User: The target is a DUF600 family protein from Macrococcus.

Target sequence: MSNELISNKVIEIIHQANDMIPEEWYQLYINGDIDDREGGIYFFYNTEDNKEKWQYSATMQFEIEGYSPEIYSAEQEKLFQLGVELQQIFRENNQAVWSKVILNVDENMKLTTEFDYADWNYSKYNEYQYMDYFTHEYLNLPLEDIDEALFEEMKSFKDEENSKQR

Starting minibinder: GELTLKEKLKLYRIYPMLEPMAEEILKERGIVVKDQAALAFMMYDLAKYVQSQGGKYNEDQIRELLIEALKENGFIN

Predicted starting complex, target first:
């Protein structure tokens, strides 16, 4: 069992995301989508002064004065490679391989790790629908691209797919 | 105005497509860009424009817009 290896790699991912954030943050969510060395890993954070407004990592390079696209590109590559390494630990240990990972660090620095084994990338749901599902379920934002019925359908799909894995 | 989180997420479906297009166009012309930040900001502005048009443009049309933006910003003739 490689729980310590997984835990250490998750901590590395958290540290890298923290290093990329140019201010004090209150809550952090990391959403990784890794499909055999392809995909992306991005994060969302808020601040104590404005908990309802989430910053998105991919656009920080354009919105934060002094933060350059060149610096962002290098740091994003490091973050993505850590995600690939995390998934590789599962492959090397003959464990079922997740398609998405969701990490949360709350205001008390408590880490929650979720591995999602649902076949989102080969499902009927597109990425816009998935992101609306994610932001509603995890960030408590209103639905904009899907309705409540589709949200519940997607939640059931996720639960069913993950029940097959453990 | 300022983009919402949802608008930023949608925009980031367009921006990564522009990077390899721009790389290909510049490579064909033998151009090495020194101001990579300026190129990145130009592509970001284009992605915002394309997103604001709500799916009006297909990939070939986006490539033509990119060529025009590269010319307007002095990256190509």

Every structure and outcome here is computed, with nothing measured in a lab.

Binder Y44, in helix 2, rests against target F62. How would Y44→R change engagement with the target?

Reply: It weakens predicted engagement, so the start remains the reference, the best design so far. The mutant cannot be placed reliably on the target, but a charged side chain plausibly suits F62 less than a ring does.

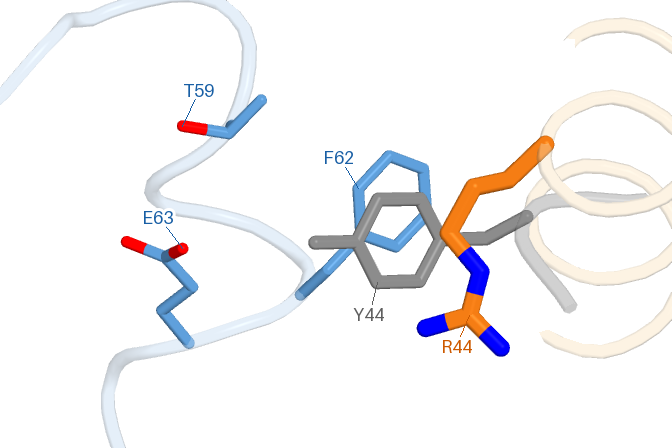
Y44→R near target T59, F62 and E63, with the old side chain gray, the new one orange and target residues blue. Only one of the repeated predictions is pictured each time, with dashes for its possible hydrogen bonds; some don't hold up in repeat predictions, and the text doesn't count them.

User: Binder K6, in helix 1, forms a salt bridge with target D132, hydrogen-bonds to T135 and the P142 backbone, and touches E144. Is K6→R + Y44→F tolerated without loss of affinity?

Reply: No, predicted affinity drops. F44 still meets target F62, while R6 pairs with target D132 and E144 but loses the backbone bond. Lysine may fit that site better, though neither swap is isolated.

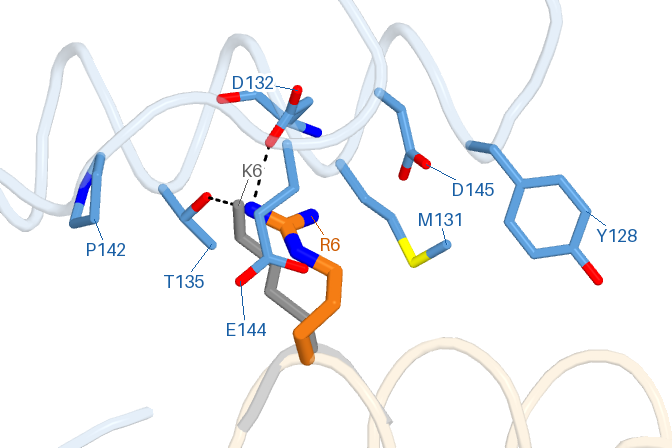
K6→R among target D132, T135, P142 and E144.

User: Binder F41, in helix 2, lies against target F62 and P69. Would the design bind better or worse after K6→Y + F41→M?

Reply: Far worse, by prediction, and no trustworthy bound arrangement emerges. Tyrosine cannot supply lysine's salt bridge, which may matter, but either swap could be responsible.

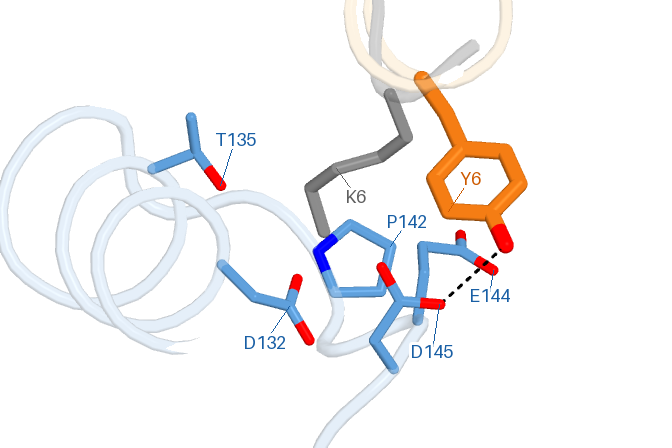
K6→Y near target D132, T135 and E144.

User: Binder L9, in helix 1, nestles against target F44, Y56 and M131. Is the L9→I mutant a tighter or looser binder than the reference?

Reply: Neither; computed affinity is about the same, and L9 stays. Isoleucine reaches the same partners, suggesting that this hydrophobic patch accepts either shape.

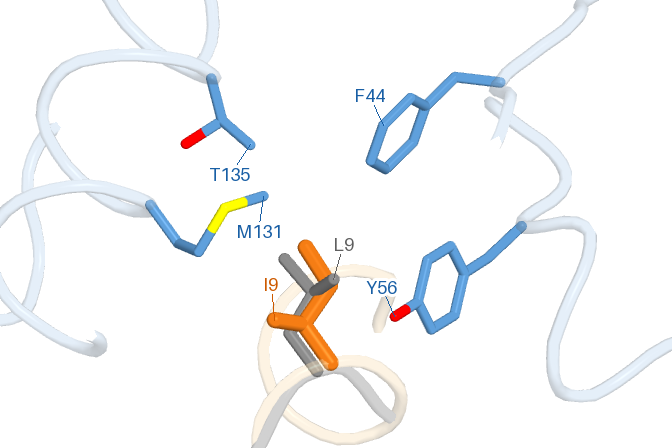
L9→I beside target F44, Y56 and M131.

User: Binder E2, in the opening loop, forms a salt bridge with target K53. What would you anticipate from E2→W + K6→H?

Reply: A decline in predicted binding. W2 leans on target K53, and H6 hydrogen-bonds to target D132 and the P142 backbone. Nearby, binder L5 gains target W54 and L141, while binder L9 loses target F44. The missing salt bridges at both swapped positions may outweigh the new packing.

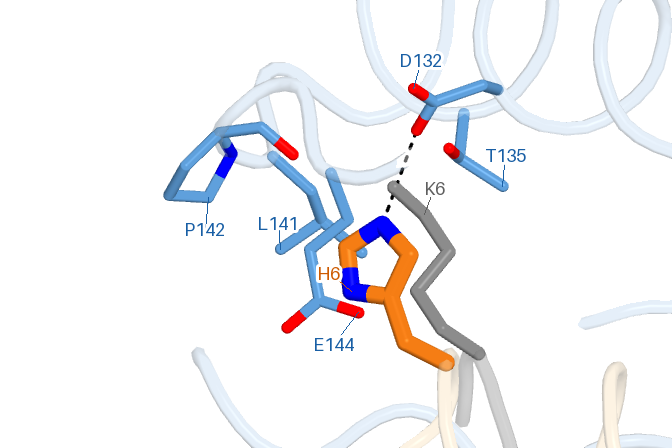
K6→H among target D132, L141, P142 and E144.

User: Binder R13, in helix 1, lies along target E127 and Y128, pairing with E127's charge. Does R13→M + F41→A outperform the reference?

Reply: No, predicted performance is on par, so neither swap is kept. M13 retains the packing without the salt bridge, A41 has no lasting contact, and binder A37 loses target P69. Both swaps could be harmless, or a gain could mask a loss.

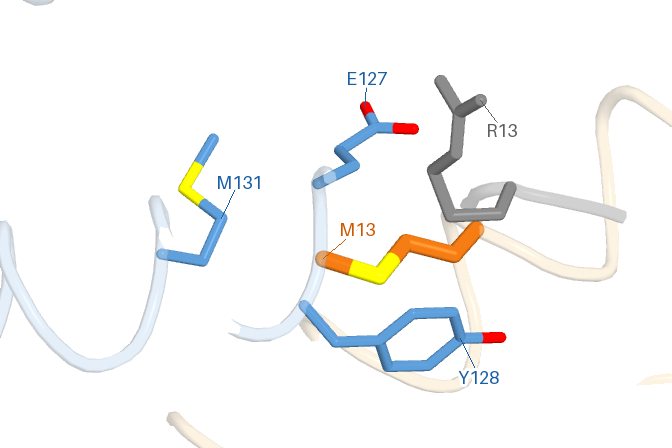
R13→M beside target E127, Y128 and M131.

User: Binder A40, in helix 2, touches target F62 and P69. How would A40→G + F41→Y change engagement?

Reply: It weakens modelled engagement. G40 only grazes target F62, Y41 keeps that partner, and binder Y44 gains target T59. Binder positions 37, 40 and 41 all lose target P69, a plausible cause, and glycine may also loosen the helix.

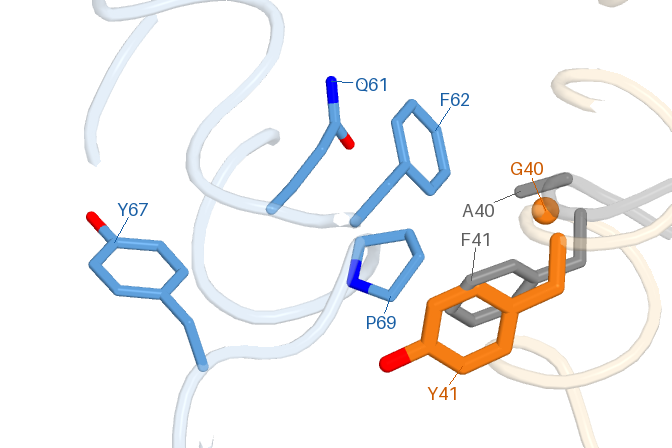
A40→G + F41→Y near target F62 and P69.

User: Is E2→D, which shortens the binder's partner for target K53, tolerated without loss of affinity?

Reply: Yes, expected affinity is essentially unchanged, and the reference keeps E2. D2 makes no persistent contact, so this salt bridge seems dispensable.

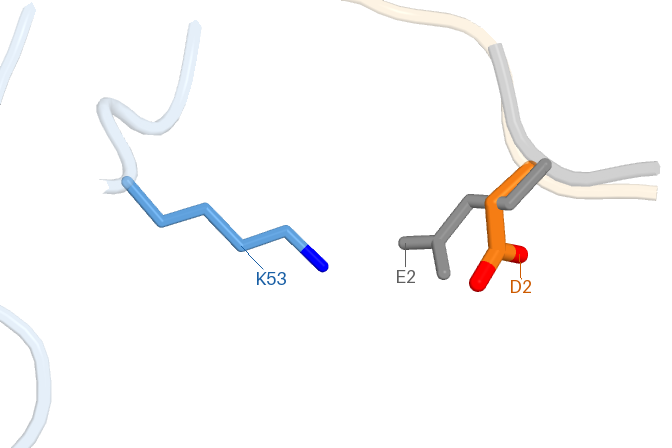
E2→D near target K53.

User: Binder Q36, in helix 2, just brushes target E70. Would binding be better or worse after Q36→M + Y44→M?

Reply: Much worse, the prediction says, with a placement too uncertain to read contacts from. As with Y44→R, removing the ring beside target F62 may be costly, although Q36→M could contribute.

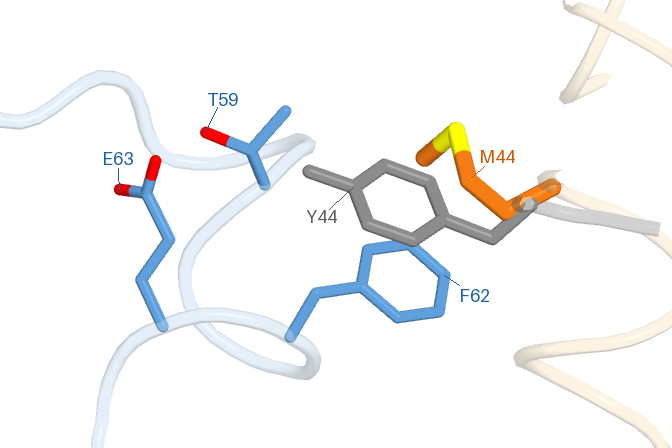
Y44→M near target T59, F62 and E63.

User: Binder A37, in helix 2, sits against target P69. Is R13→I + A37→N tighter or looser than the reference?

Reply: Tighter, as modelled, and it becomes the reference. I13 gives up the salt bridge but covers target E127, Y128 and now M131. N37 keeps target P69 and adds a hydrogen bond to the E70 backbone. Broader nonpolar packing, the new bond or both could explain the gain.

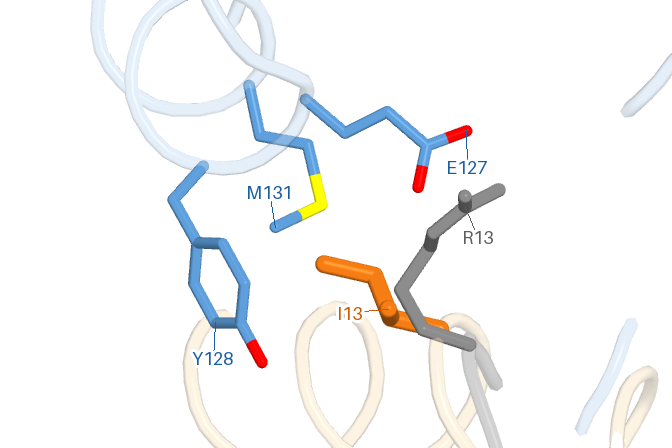
R13→I beside target E127, Y128 and M131.

User: Binder N37 and F41 share target P69. What would you expect from N37→L + F41→L?

Reply: A steep decline in predicted binding. L37 still touches target P69, but its side chain cannot hydrogen-bond to the E70 backbone, and L41 holds only target F62. Both losses may undermine helix 2's grip.

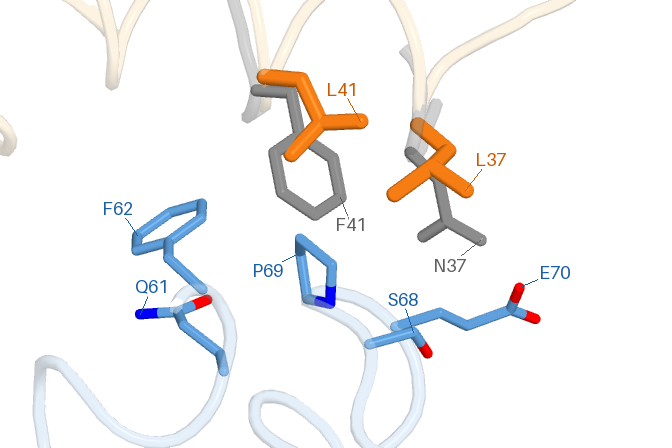
N37→L + F41→L near target F62, P69 and E70.

User: Binder I13 covers target E127, Y128 and M131, and binder A40 now touches just target P69. Does I13→T + A40→V outperform the reference?

Reply: No, it is predicted to underperform. T13 retains only target Y128, adding a hydrogen bond to it. V40 reaches target F62 and P69, while binder Y15 loses F62. Threonine may offer too little nonpolar surface, or valine may crowd its neighbours.

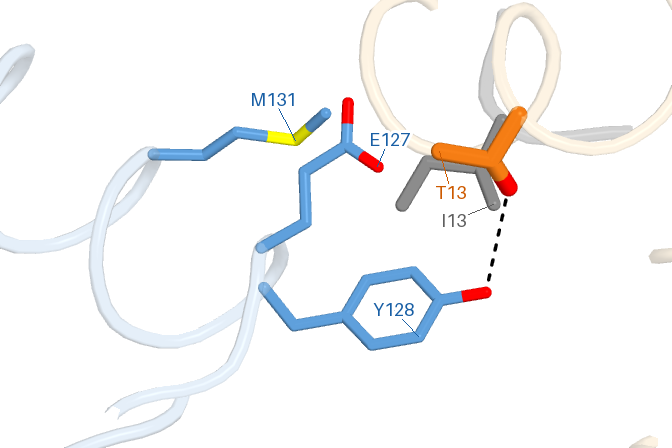
I13→T beside target E127, Y128 and M131.

User: Binder Y12, in helix 1, contacts target Y56 and A58 and hydrogen-bonds to Q61. How would L9→I + Y12→M change engagement?

Reply: It strengthens predicted engagement, and both swaps enter the reference. I9 keeps leucine's partners. M12 loses the hydrogen bond but fits against target Y56, A58, T59 and F62, and binder K8 gains packing against target E63. Since L9→I alone is neutral in the starting design, flexible methionine is the likelier source of the gain.

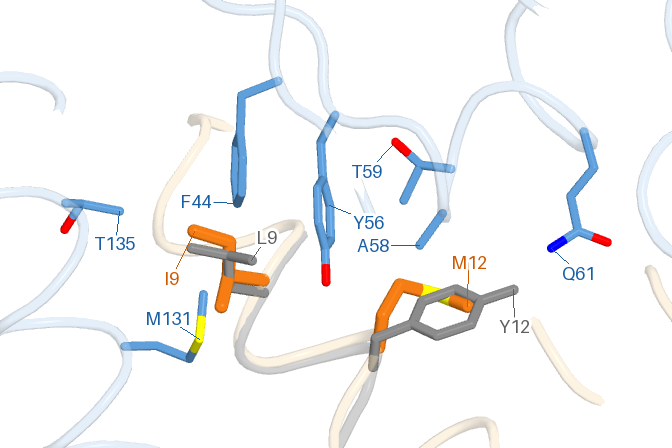
L9→I + Y12→M among target F44, Y56, A58, T59 and M131.

User: Binder Y15, in helix 1, leans on target F62. Is Y15→S tolerated without loss of affinity?

Reply: No, computed affinity falls. S15 has no stable partner, probably because serine is too short to replace the ring's packing.

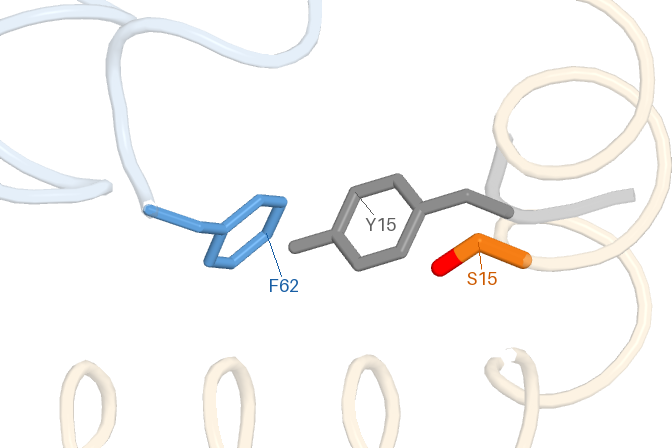
Y15→S near target F62.

User: Binder N37 meets target P69 and E70, and binder Y44 meets target F62. Would binding be better or worse after N37→D + Y44→F?

Reply: Neither; it is predicted to be similar, so the reference stands. D37 preserves the backbone hydrogen bond despite sitting near target E70's negative charge, and F44 preserves the contact with target F62. The tyrosine hydroxyl appears unnecessary.

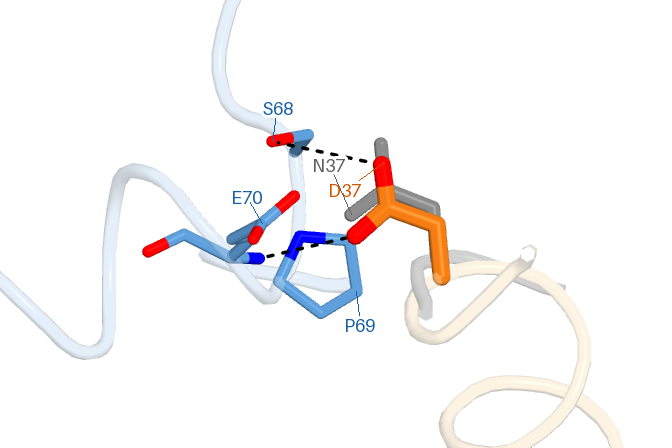
N37→D beside target S68, P69 and E70.

User: Binder P16, in helix 1, has no consistent contact with the target. Is the P16→N mutant tighter or looser?

Reply: Tighter by prediction, making it the new reference. N16 hydrogen-bonds to target Y42. That bond probably helps, and replacing proline may also steady the helix.

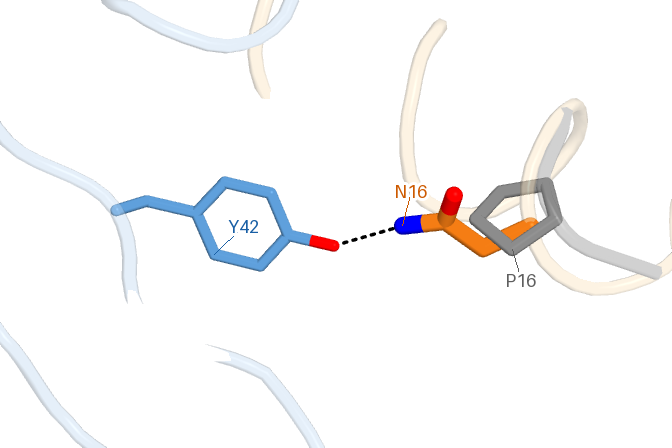
P16→N near target Y42.

User: Binder F41 and Y44 both touch target F62, with F41 also reaching target P69. Does F41→Y + Y44→F outperform the reference?

Reply: No, modelled performance is on par, and the reference is unchanged. Both rings keep their partners, suggesting that the packing matters more than which ring carries a hydroxyl.

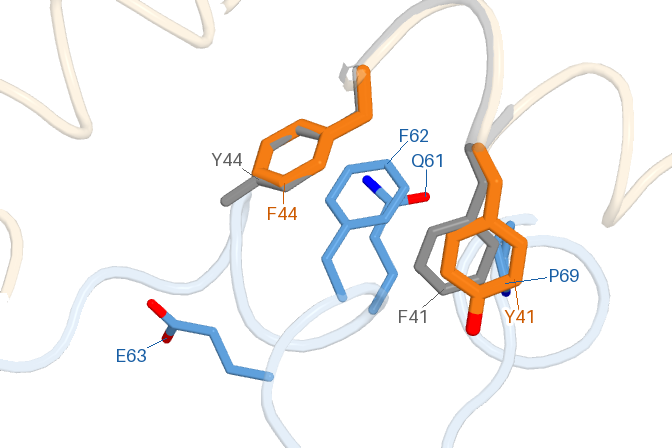
F41→Y + Y44→F near target F62 and P69.

User: Which design is best overall, and what does this target want from a binder?

Reply: The best carries L9→I + Y12→M + R13→I + P16→N + A37→N. Its predicted binding is far better than the start's, and its interface is modelled with confidence.

Final sequence: GELTLKEKIKLMIIYNMLEPMAEEILKERGIVVKDQNALAFMMYDLAKYVQSQGGKYNEDQIRELLIEALKENGFIN

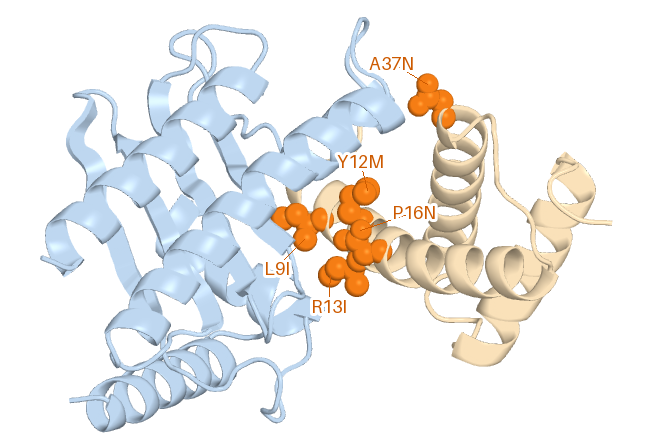
The whole final complex, with the target pale blue, the binder pale orange and side chains that differ from the start as orange spheres.

On binder helix 1, the predictions favor a nonpolar face: leucine or isoleucine at 9 against target F44, Y56 and M131, methionine at 12 between target Y56 and F62, and isoleucine at 13 against target E127 and Y128. Polar contacts flank it, with lysine at 6 for target D132 and the P142 backbone, and asparagine at 16 for target Y42. Binder L5 adds packing and binder K8 and K10 add salt bridges, though no mutant tests them.

Around target F62 and P69, the predictions favor aromatic rings at binder 15, 44 and probably 41, alanine at 40, and a side chain at 37 that can hydrogen-bond to the target E70 backbone.

They disfavor serine at binder 15, proline at 16 and arginine at 44. Less certainly, because these swaps come in pairs, they also argue against replacing binder K6, and against threonine at 13, leucine at 37, glycine or valine at 40, leucine or methionine at 41, and methionine at 44.